Student: The target is a DUF4429 domain-containing protein: MALFGGKDKEPEVEIFTAEPNERVFEFKKSKTIVRIDDYFIRIARKSNMSNMLLHGLDGEKSILLSAITAYQLKEPGATVGYLQLVYPGSADTKGGVFDAVKDENTVTFVKEDKQAILELKIAIETALKNKVQK

The starting design is an 84-residue minibinder: NNGEAFEMTDKDIEAYFDVIMLLMKPDKRGKMFVEEKGKSAEEVRQIFREMDKGMYTLSDNEDNPEILREAMEKLEELLARLRQ

The two are predicted to dock like this:
């Protein structure tokens, strides 16, 4: 990245990088990408509304797997389902679907995503099980 | 003959997640419509408040297909108003 506004003569530094052996789960309808490696689960949302292309990714939240204490899973009812991670400092769910899906620690999904969410659930449970086993 | 109360179409799903995207960062997203699209700040704030209410209406009325349909149509109208 050229910090001085001159010609770009140095390689740009990429700060959103893949980890070796990470698993990637894409939820296209909710515009969410989840990555899991041995240490982190990372949730990123895309800003890909056509009239908002200037606002690429809104960033990525990385949560240490060892810090996760629970998760909530709700199937799609009338609208959407969600998988919400609980960790120290996360906000309590206030009971409604909309409260849950506003949190950045929530993966929102539709009926067509059930296989991907099952695989994500298994990956999370594996990480939680490894945390307990010593 | 017994089953389908309410089901989101592909258009509904797109609108639902567009609204979520806006409401997760309302100050940043609302500012964009004011500064880059020339919208009135008061109009943008009012639309965002109405979207927030619409999302709670969907969340609180999962067993009422007519309310769900009306709420989804309202959200789609609100998105269209922002895009004008």
């Amino acid at each position: 990245m050229a910090l001085f506004g001159g010609k770009d003569k140095e390689p740009e530094v990429e700060i959103f990088t893949a980890e070796p052996n990470e698993r990637v789960f894409e939820f296209k309808k909710s515009k969410t990408i989840v990555r899991i490696d041995d240490y982190f689960i990372r949730i990123a949302r895309k800003s890909n509304m056509s009239n908002m292309l200037l606002h690429g990714l809104d960033g990525e939240k990385s949560i240490l797997l060892s810090a996760i204490t629970a998760y909530q899973l709700k199937e799609p009812g009338a609208t959407v389902g969600y998988l919400q991670l609980v960790y120290p400092g996360s906000a309590d769910t206030k009971g409604g679907v909309f409260d849950a899906v506003k949190d950045e620690n929530t993966v929102t999904f539709v009926k067509e995503d059930k296989q991907a969410i099952l695989e994500l659930k298994i990956a999370i449970e594996t990480a939680l099980k490894n945390k307990v086993q010593k | 003959n017994n089953g389908e109360a309410f089901e989101m179409t592909d258009k509904d799903i797109e609108a639902y997640f567009d609204v979520i995207m806006l409401l997760m960062k309302p100050d940043k997203r609302g500012k964009m419509f004011v500064e880059e699209k020339g919208k009135s700040a008061e109009e943008v704030r009012q639309i965002f408040r109405e979207m927030d209410k619409g999302m709670y209406t969907l969340s609180d009325n999962e067993d009422n297909p007519e309310i769900l349909r009306e709420a989804m149509e309202k959200l789609e109208e609100l998105l269209a108003r922002l895009r004008q």

Where does it sit?

Tutor: Across the target's hydrophobic Met49, Val80 and Phe98 and basic Lys29, Lys31, Arg45 and Lys102. All structures and binding effects here are computed estimates, untested by experiment. Substitutions are in the binder; three-letter names mean target residues unless marked otherwise.

Student: Binder Leu23 touches Phe98, while binder Lys37 has no steady partner. Do leucine 23 to methionine and lysine 37 to alanine weaken binding?

Tutor: No, predicted binding is stronger, making this the current lead. Methionine keeps Phe98, and binder Arg83 gains Met52, but neither substitution can be credited alone.

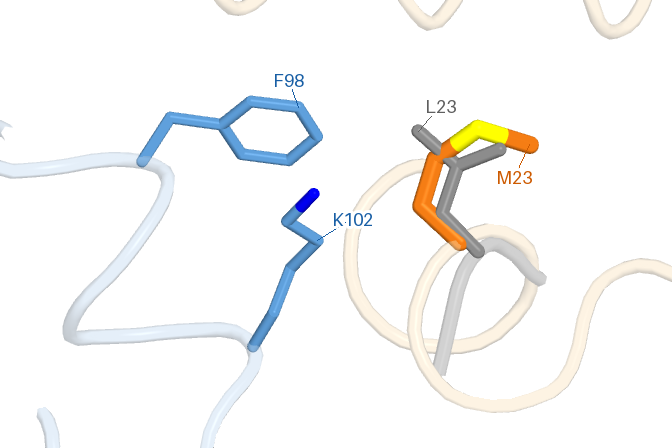
Leucine 23 to methionine near Phe98 and Lys102, with the old side chain gray, the new orange and target residues blue. The close-ups each come from a single predicted structure, whose polar contacts are dashed; the discussion ignores those that don't recur across predictions.

Student: Would isoleucine 13 to glutamate, against Lys29, and arginine 83 to leucine, against Ser50 and Met52, tighten or loosen the grip?

Tutor: Neither, the predictions suggest, so the lead stays. Glutamate forms a salt bridge with Lys29, while leucine meets Met49 and Met52 but loses the Ser50 hydrogen bond, perhaps an even trade.

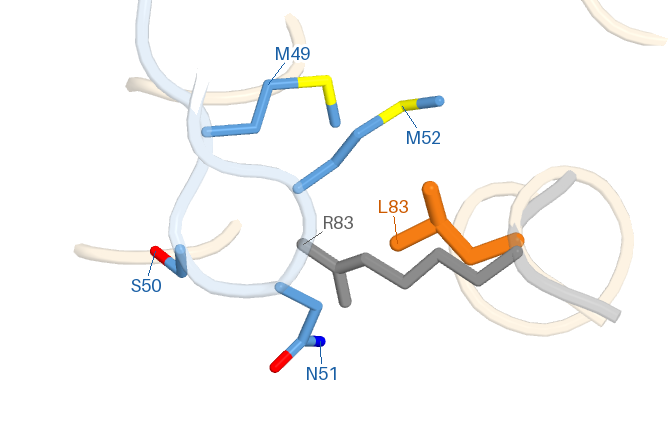
Arginine 83 to leucine beside Met49, Ser50 and Met52.

Student: Take methionine 8 to leucine at Thr79, methionine 24 to aspartate at Arg45 and Lys102, phenylalanine 33 to tyrosine at Met52, and tyrosine 56 to isoleucine at Phe98, Asp99 and Lys102. Is this candidate an improvement?

Tutor: No, a large predicted step backward, with no reliable placement. Losing tyrosine's hydrogen bonds to Asp99 and Lys102 may contribute.

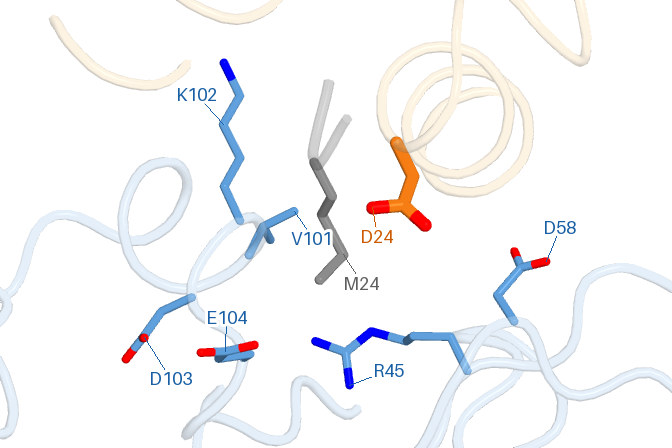
Methionine 24 to aspartate among Arg45, Lys102 and Glu104.

Student: Classify isoleucine 13 to glutamate at Lys29, methionine 21 to lysine at Lys46 and Ser47, and methionine 24 to isoleucine at Arg45 and Lys102: enhancing, neutral or detrimental?

Tutor: Detrimental, as modeled. Glutamate pairs with Lys29, but the new lysine approaches Lys31, which loses its salt bridge to binder Asp18. Charge repulsion is a plausible cause.

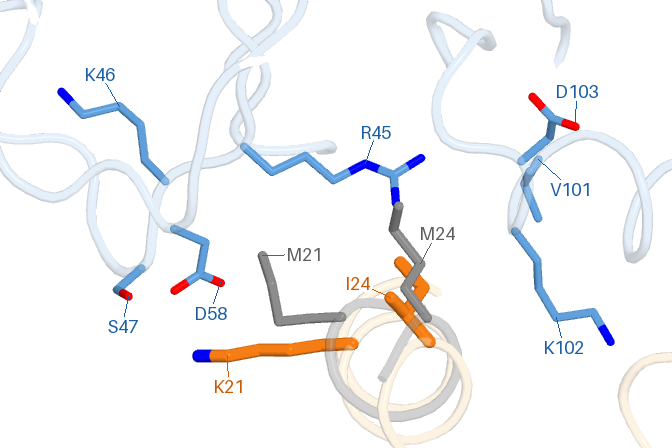
Methionine 24 to isoleucine and methionine 21 to lysine near Arg45, Lys46 and Lys102.

Student: Consider isoleucine 13 to tyrosine at Lys29, glutamate 14 to threonine at Ser50, leucine 22 to valine at Met49, and aspartate 52 to leucine, marginally at Phe98 and Lys102. Worth synthesizing for tighter binding?

Tutor: No, it is predicted to bind far worse. No dependable complex emerges, so contacts cannot explain why.

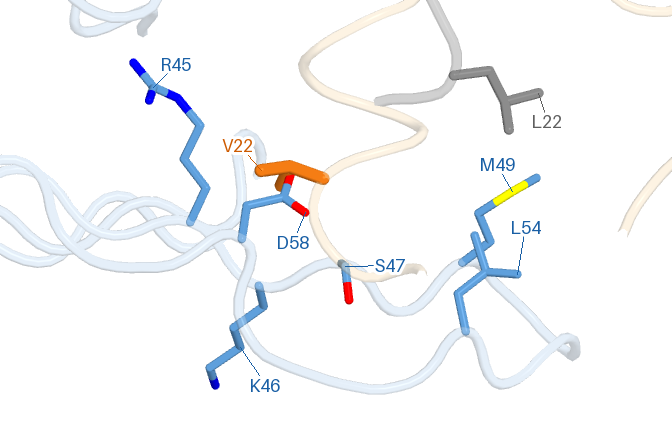
Leucine 22 to valine near Met49, overlaid on the lead's pose.

Student: Binder Glu14 hydrogen-bonds to Ser50, and binder Phe17 covers Lys29, Ser30, Val80, Thr108 and Val110. Do glutamate 14 to lysine and phenylalanine 17 to leucine, with the peripheral leucine 79 to arginine and leucine 82 to phenylalanine, weaken binding?

Tutor: Yes, predicted binding is far weaker. The new leucine misses both valines, the other three lack steady partners, and the Lys31 salt bridge disappears. Added positive charge may suit this basic site poorly.

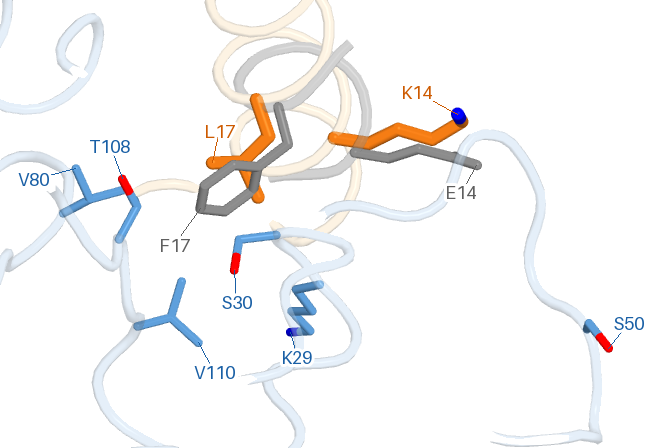
Phenylalanine 17 to leucine and glutamate 14 to lysine near Lys29, Ser50 and Val80.

Student: Would methionine 8 to serine at Thr79, tyrosine 56 to tryptophan at Phe98, Asp99 and Lys102, and glutamate 62 to phenylalanine at Lys74 and Ala78 tighten or loosen the grip?

Tutor: Loosen it greatly, by prediction, leaving the pose uncertain. Tryptophan lacks tyrosine's hydroxyl and phenylalanine cannot form glutamate's salt bridge; either could matter.

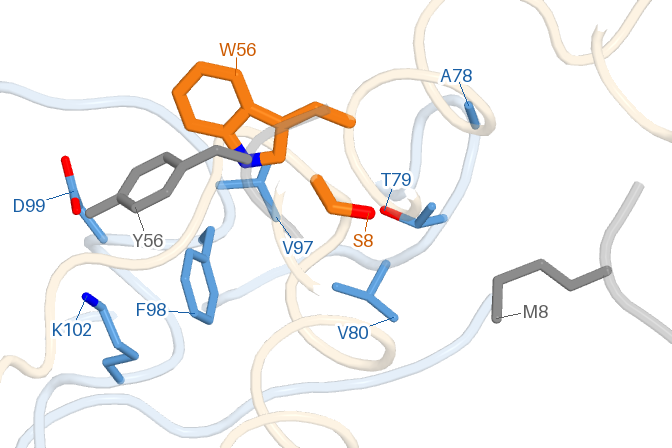
Tyrosine 56 to tryptophan and methionine 8 to serine near Phe98 and Thr79, overlaid on the lead's pose.

Student: Take isoleucine 13 to glutamate and phenylalanine 17 to leucine, both against Lys29, serine 59 to aspartate at the Val97 and Phe98 backbone, and leucine 68 to methionine at Ala78. An improvement?

Tutor: Yes, a predicted improvement, and all four enter the current lead. Glutamate pairs with Lys29 and touches Val110. Aspartate keeps serine's backbone hydrogen bonds and nestles against Gly96, Val97 and Phe98. These gains may outweigh reduced packing at binder positions 17 and 68.

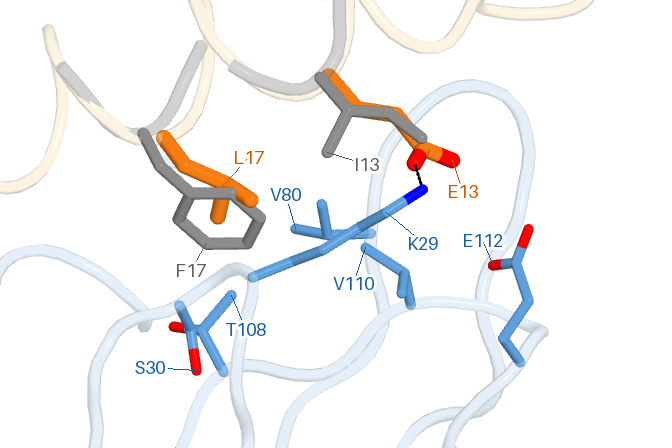
Phenylalanine 17 to leucine and isoleucine 13 to glutamate near Lys29, Val110 and Glu112.

Student: How would you classify leucine 22 to isoleucine at Met49, arginine 29 to leucine at Asp58, and leucine 79 to isoleucine, marginally at Met52?

Tutor: Neutral for computed affinity, so none is kept. Met49 packing survives, and the lost Asp58 salt bridge seems dispensable.

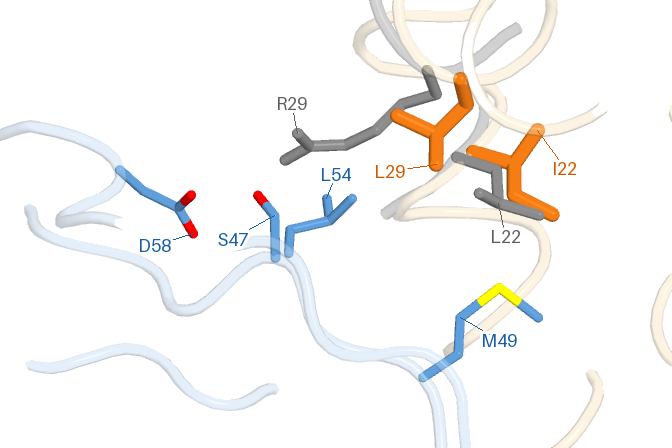
Arginine 29 to leucine and leucine 22 to isoleucine near Met49, Leu54 and Asp58.

Student: Is leucine 17 to arginine, at Lys29 and Ser30, worth synthesizing with aspartate 52 to proline, bordering Phe98 and Lys102?

Tutor: No, it is expected to bind far worse, and its position is unresolved. Proline may disrupt the binder's third helix, while arginine faces a positive patch.

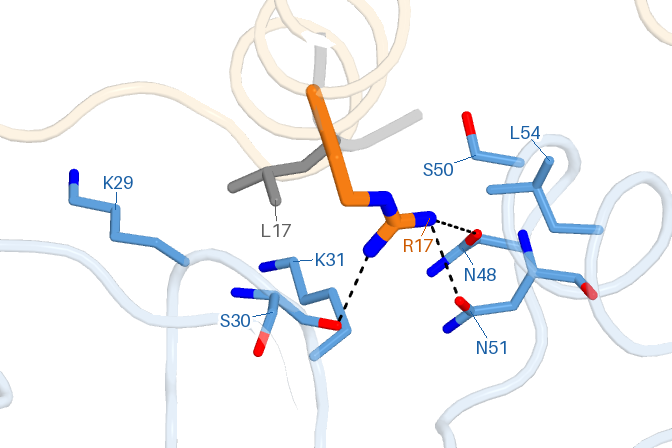
Leucine 17 to arginine near Lys29, Ser30 and Lys31.

Student: Do methionine 24 to lysine, at Arg45, Lys102 and Glu104, and aspartate 52 to asparagine, bordering Phe98 and Lys102, weaken binding?

Tutor: Yes, modeled binding is weaker. Asparagine stays marginal, while lysine puts a positive charge beside Arg45, probably causing repulsion.

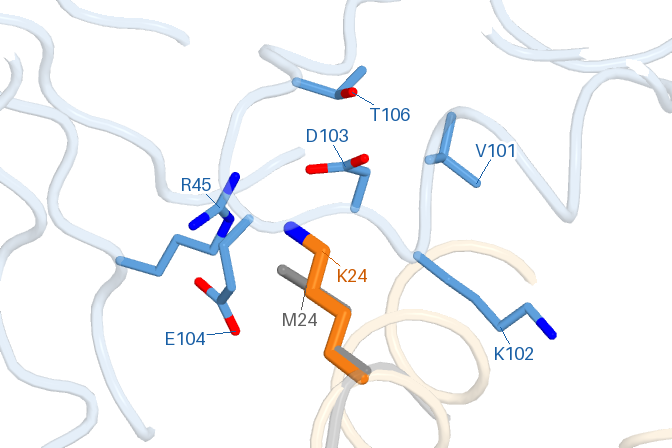
Methionine 24 to lysine near Arg45, Lys102 and Glu104.

Student: Would glutamate 13 to methionine at Lys29 and Val110, leucine 22 to methionine at Met49, arginine 29 to tyrosine at Asp58, and arginine 83 to leucine at Asn51 and Met52 tighten or loosen the grip?

Tutor: Likely neither, by prediction, so the lead stands. New packing on Val80 and Met49 may offset the lost salt bridges to Lys29 and Asp58.

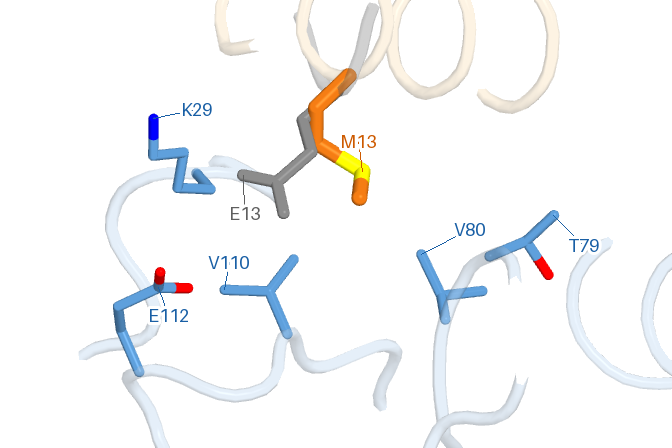
Glutamate 13 to methionine near Lys29, Val80 and Val110.

Student: Is tyrosine 16 to asparagine, at Thr79 and Val80, with leucine 17 to serine, at Lys29 and Ser30, an improvement?

Tutor: No, a large computed step backward, without a trustworthy pose. Two small polar residues probably leave the binder's first helix too little packing surface.

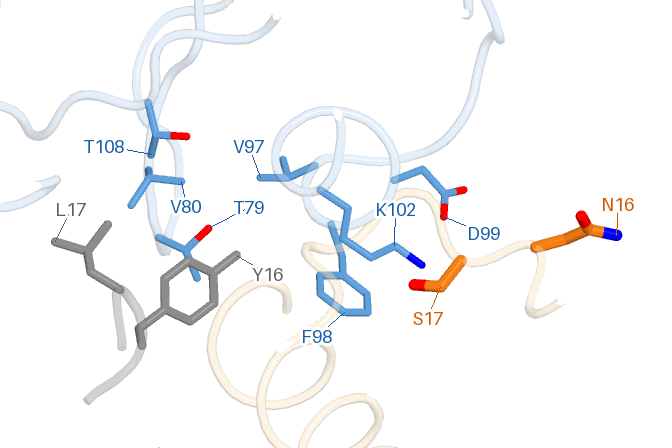
Leucine 17 to serine and tyrosine 16 to asparagine near Thr79, Val80 and Thr108, overlaid on the lead's pose.

Student: Classify glutamate 13 to asparagine at Lys29 and Val110, leucine 17 to arginine at Lys29 and Ser30, and aspartate 18 to glutamate at Lys31 and Met49.

Tutor: Detrimental to predicted affinity. Binder positions 13 and 18 lose their salt bridges, and arginine approaches Lys31. That apparently outweighs arginine's hydrogen bonds to Lys46 and Asn48 and new salt bridges elsewhere.

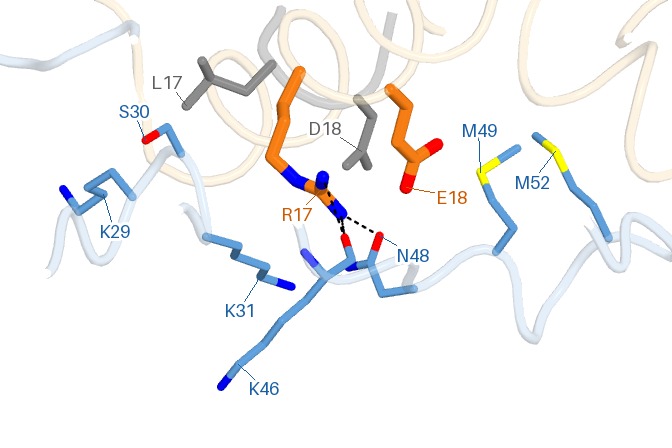
Leucine 17 to arginine and aspartate 18 to glutamate near Lys31, Asn48 and Met49.

Student: Consider methionine 8 to tryptophan at Thr79, glutamate 13 to glutamine at Lys29 and Val110, phenylalanine 33 to leucine at Met52, and tyrosine 56 to glutamate at Phe98, Asp99 and Lys102. Is this candidate worth synthesizing?

Tutor: No, it is predicted to bind worse. Tryptophan adds Val80 and glutamine hydrogen-bonds to Lys29, but leucine loses Met52 and glutamate only grazes Phe98. Tyrosine's missing contacts are a likely cost.

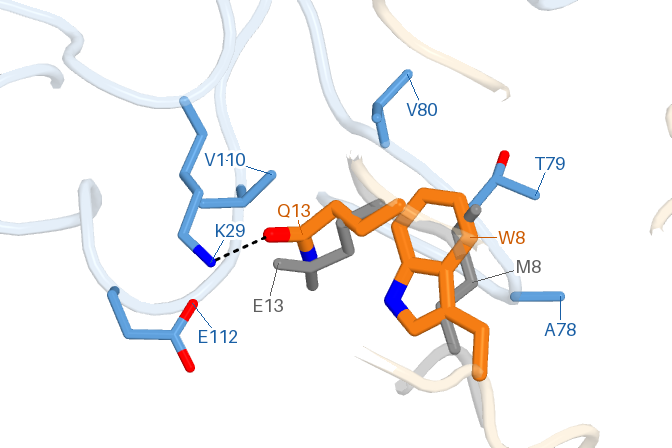
Glutamate 13 to glutamine and methionine 8 to tryptophan near Lys29, Thr79 and Val80.

Student: Do isoleucine 20 to alanine at Val101, methionine 24 to isoleucine at Arg45, Lys102 and Glu104, and lysine 25 to histidine, marginally at Asp58 and Glu104, weaken binding?

Tutor: No, predicted binding is stronger, and all three join the current lead. Alanine and isoleucine keep their predecessors' partners, while binder Leu17 gains Thr108 and binder Asp52 gains Phe98. Shorter side chains may let the binder settle closer.

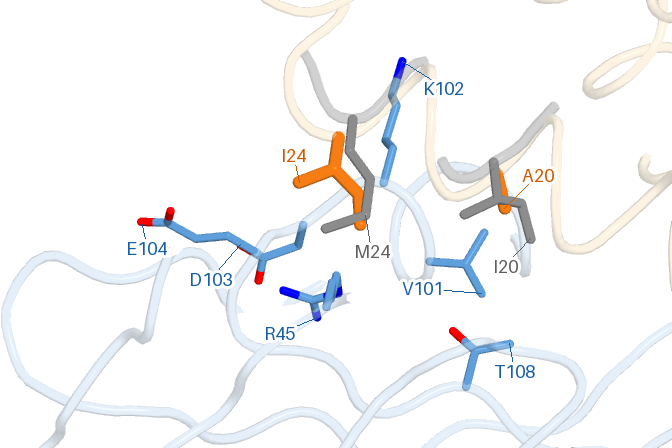
Methionine 24 to isoleucine and isoleucine 20 to alanine near Arg45, Val101 and Lys102.

Student: Binder Arg29 and binder Phe33 now lack steady partners. Would arginine 29 to valine and phenylalanine 33 to tryptophan tighten or loosen the grip?

Tutor: Neither, as modeled. Valine reaches Leu57 and tryptophan Leu53, but packing lost elsewhere on Arg45 and Phe98 may cancel the gains.

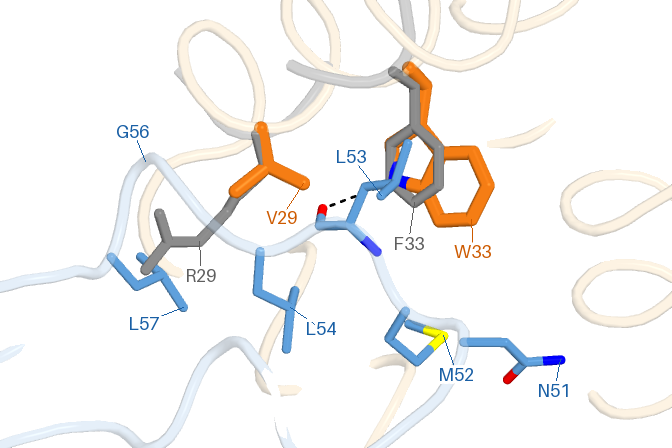
Arginine 29 to valine and phenylalanine 33 to tryptophan near Leu53 and Leu57.

Student: Which design is best overall?

Tutor: The current lead, predicted to bind far better than the start: NNGEAFEMTDKDEEAYLDVAMLMIHPDKRGKMFVEEAGKSAEEVRQIFREMDKGMYTLDDNEDNPEIMREAMEKLEELLARLRQ

It carries binder Glu13, Leu17, Ala20, Met23, Ile24, His25, Ala37, Asp59 and Met68.

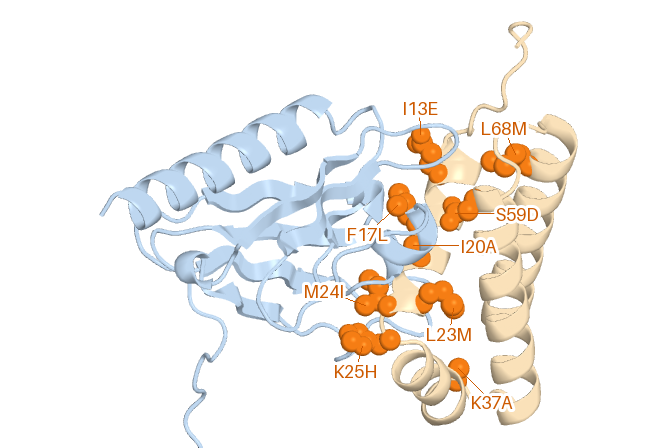
The final complex, with the target pale blue, the binder pale orange and side chains differing from the start as orange spheres.

Student: What does this target want from a binder?

Tutor: The predictions favor a first helix with acidic residues at 10, 13 and 18 facing Lys29 and Lys31, though 13 also tolerates hydrophobic side chains. They favor tyrosine at 16, leucine at 17 and uncharged packing from 20 to 24, with compact residues at 20 and 24. On the third helix, they favor tyrosine at 56, hydrogen-bonding to Asp99 and Lys102, and aspartate at 59 against the Val97 and Phe98 backbone. They disfavor candidates with positive charge at binder positions 14, 17, 21 or 24, small polar residues at 16 and 17, proline at 52, or a replacement at 56, though each inference rests on combined substitutions.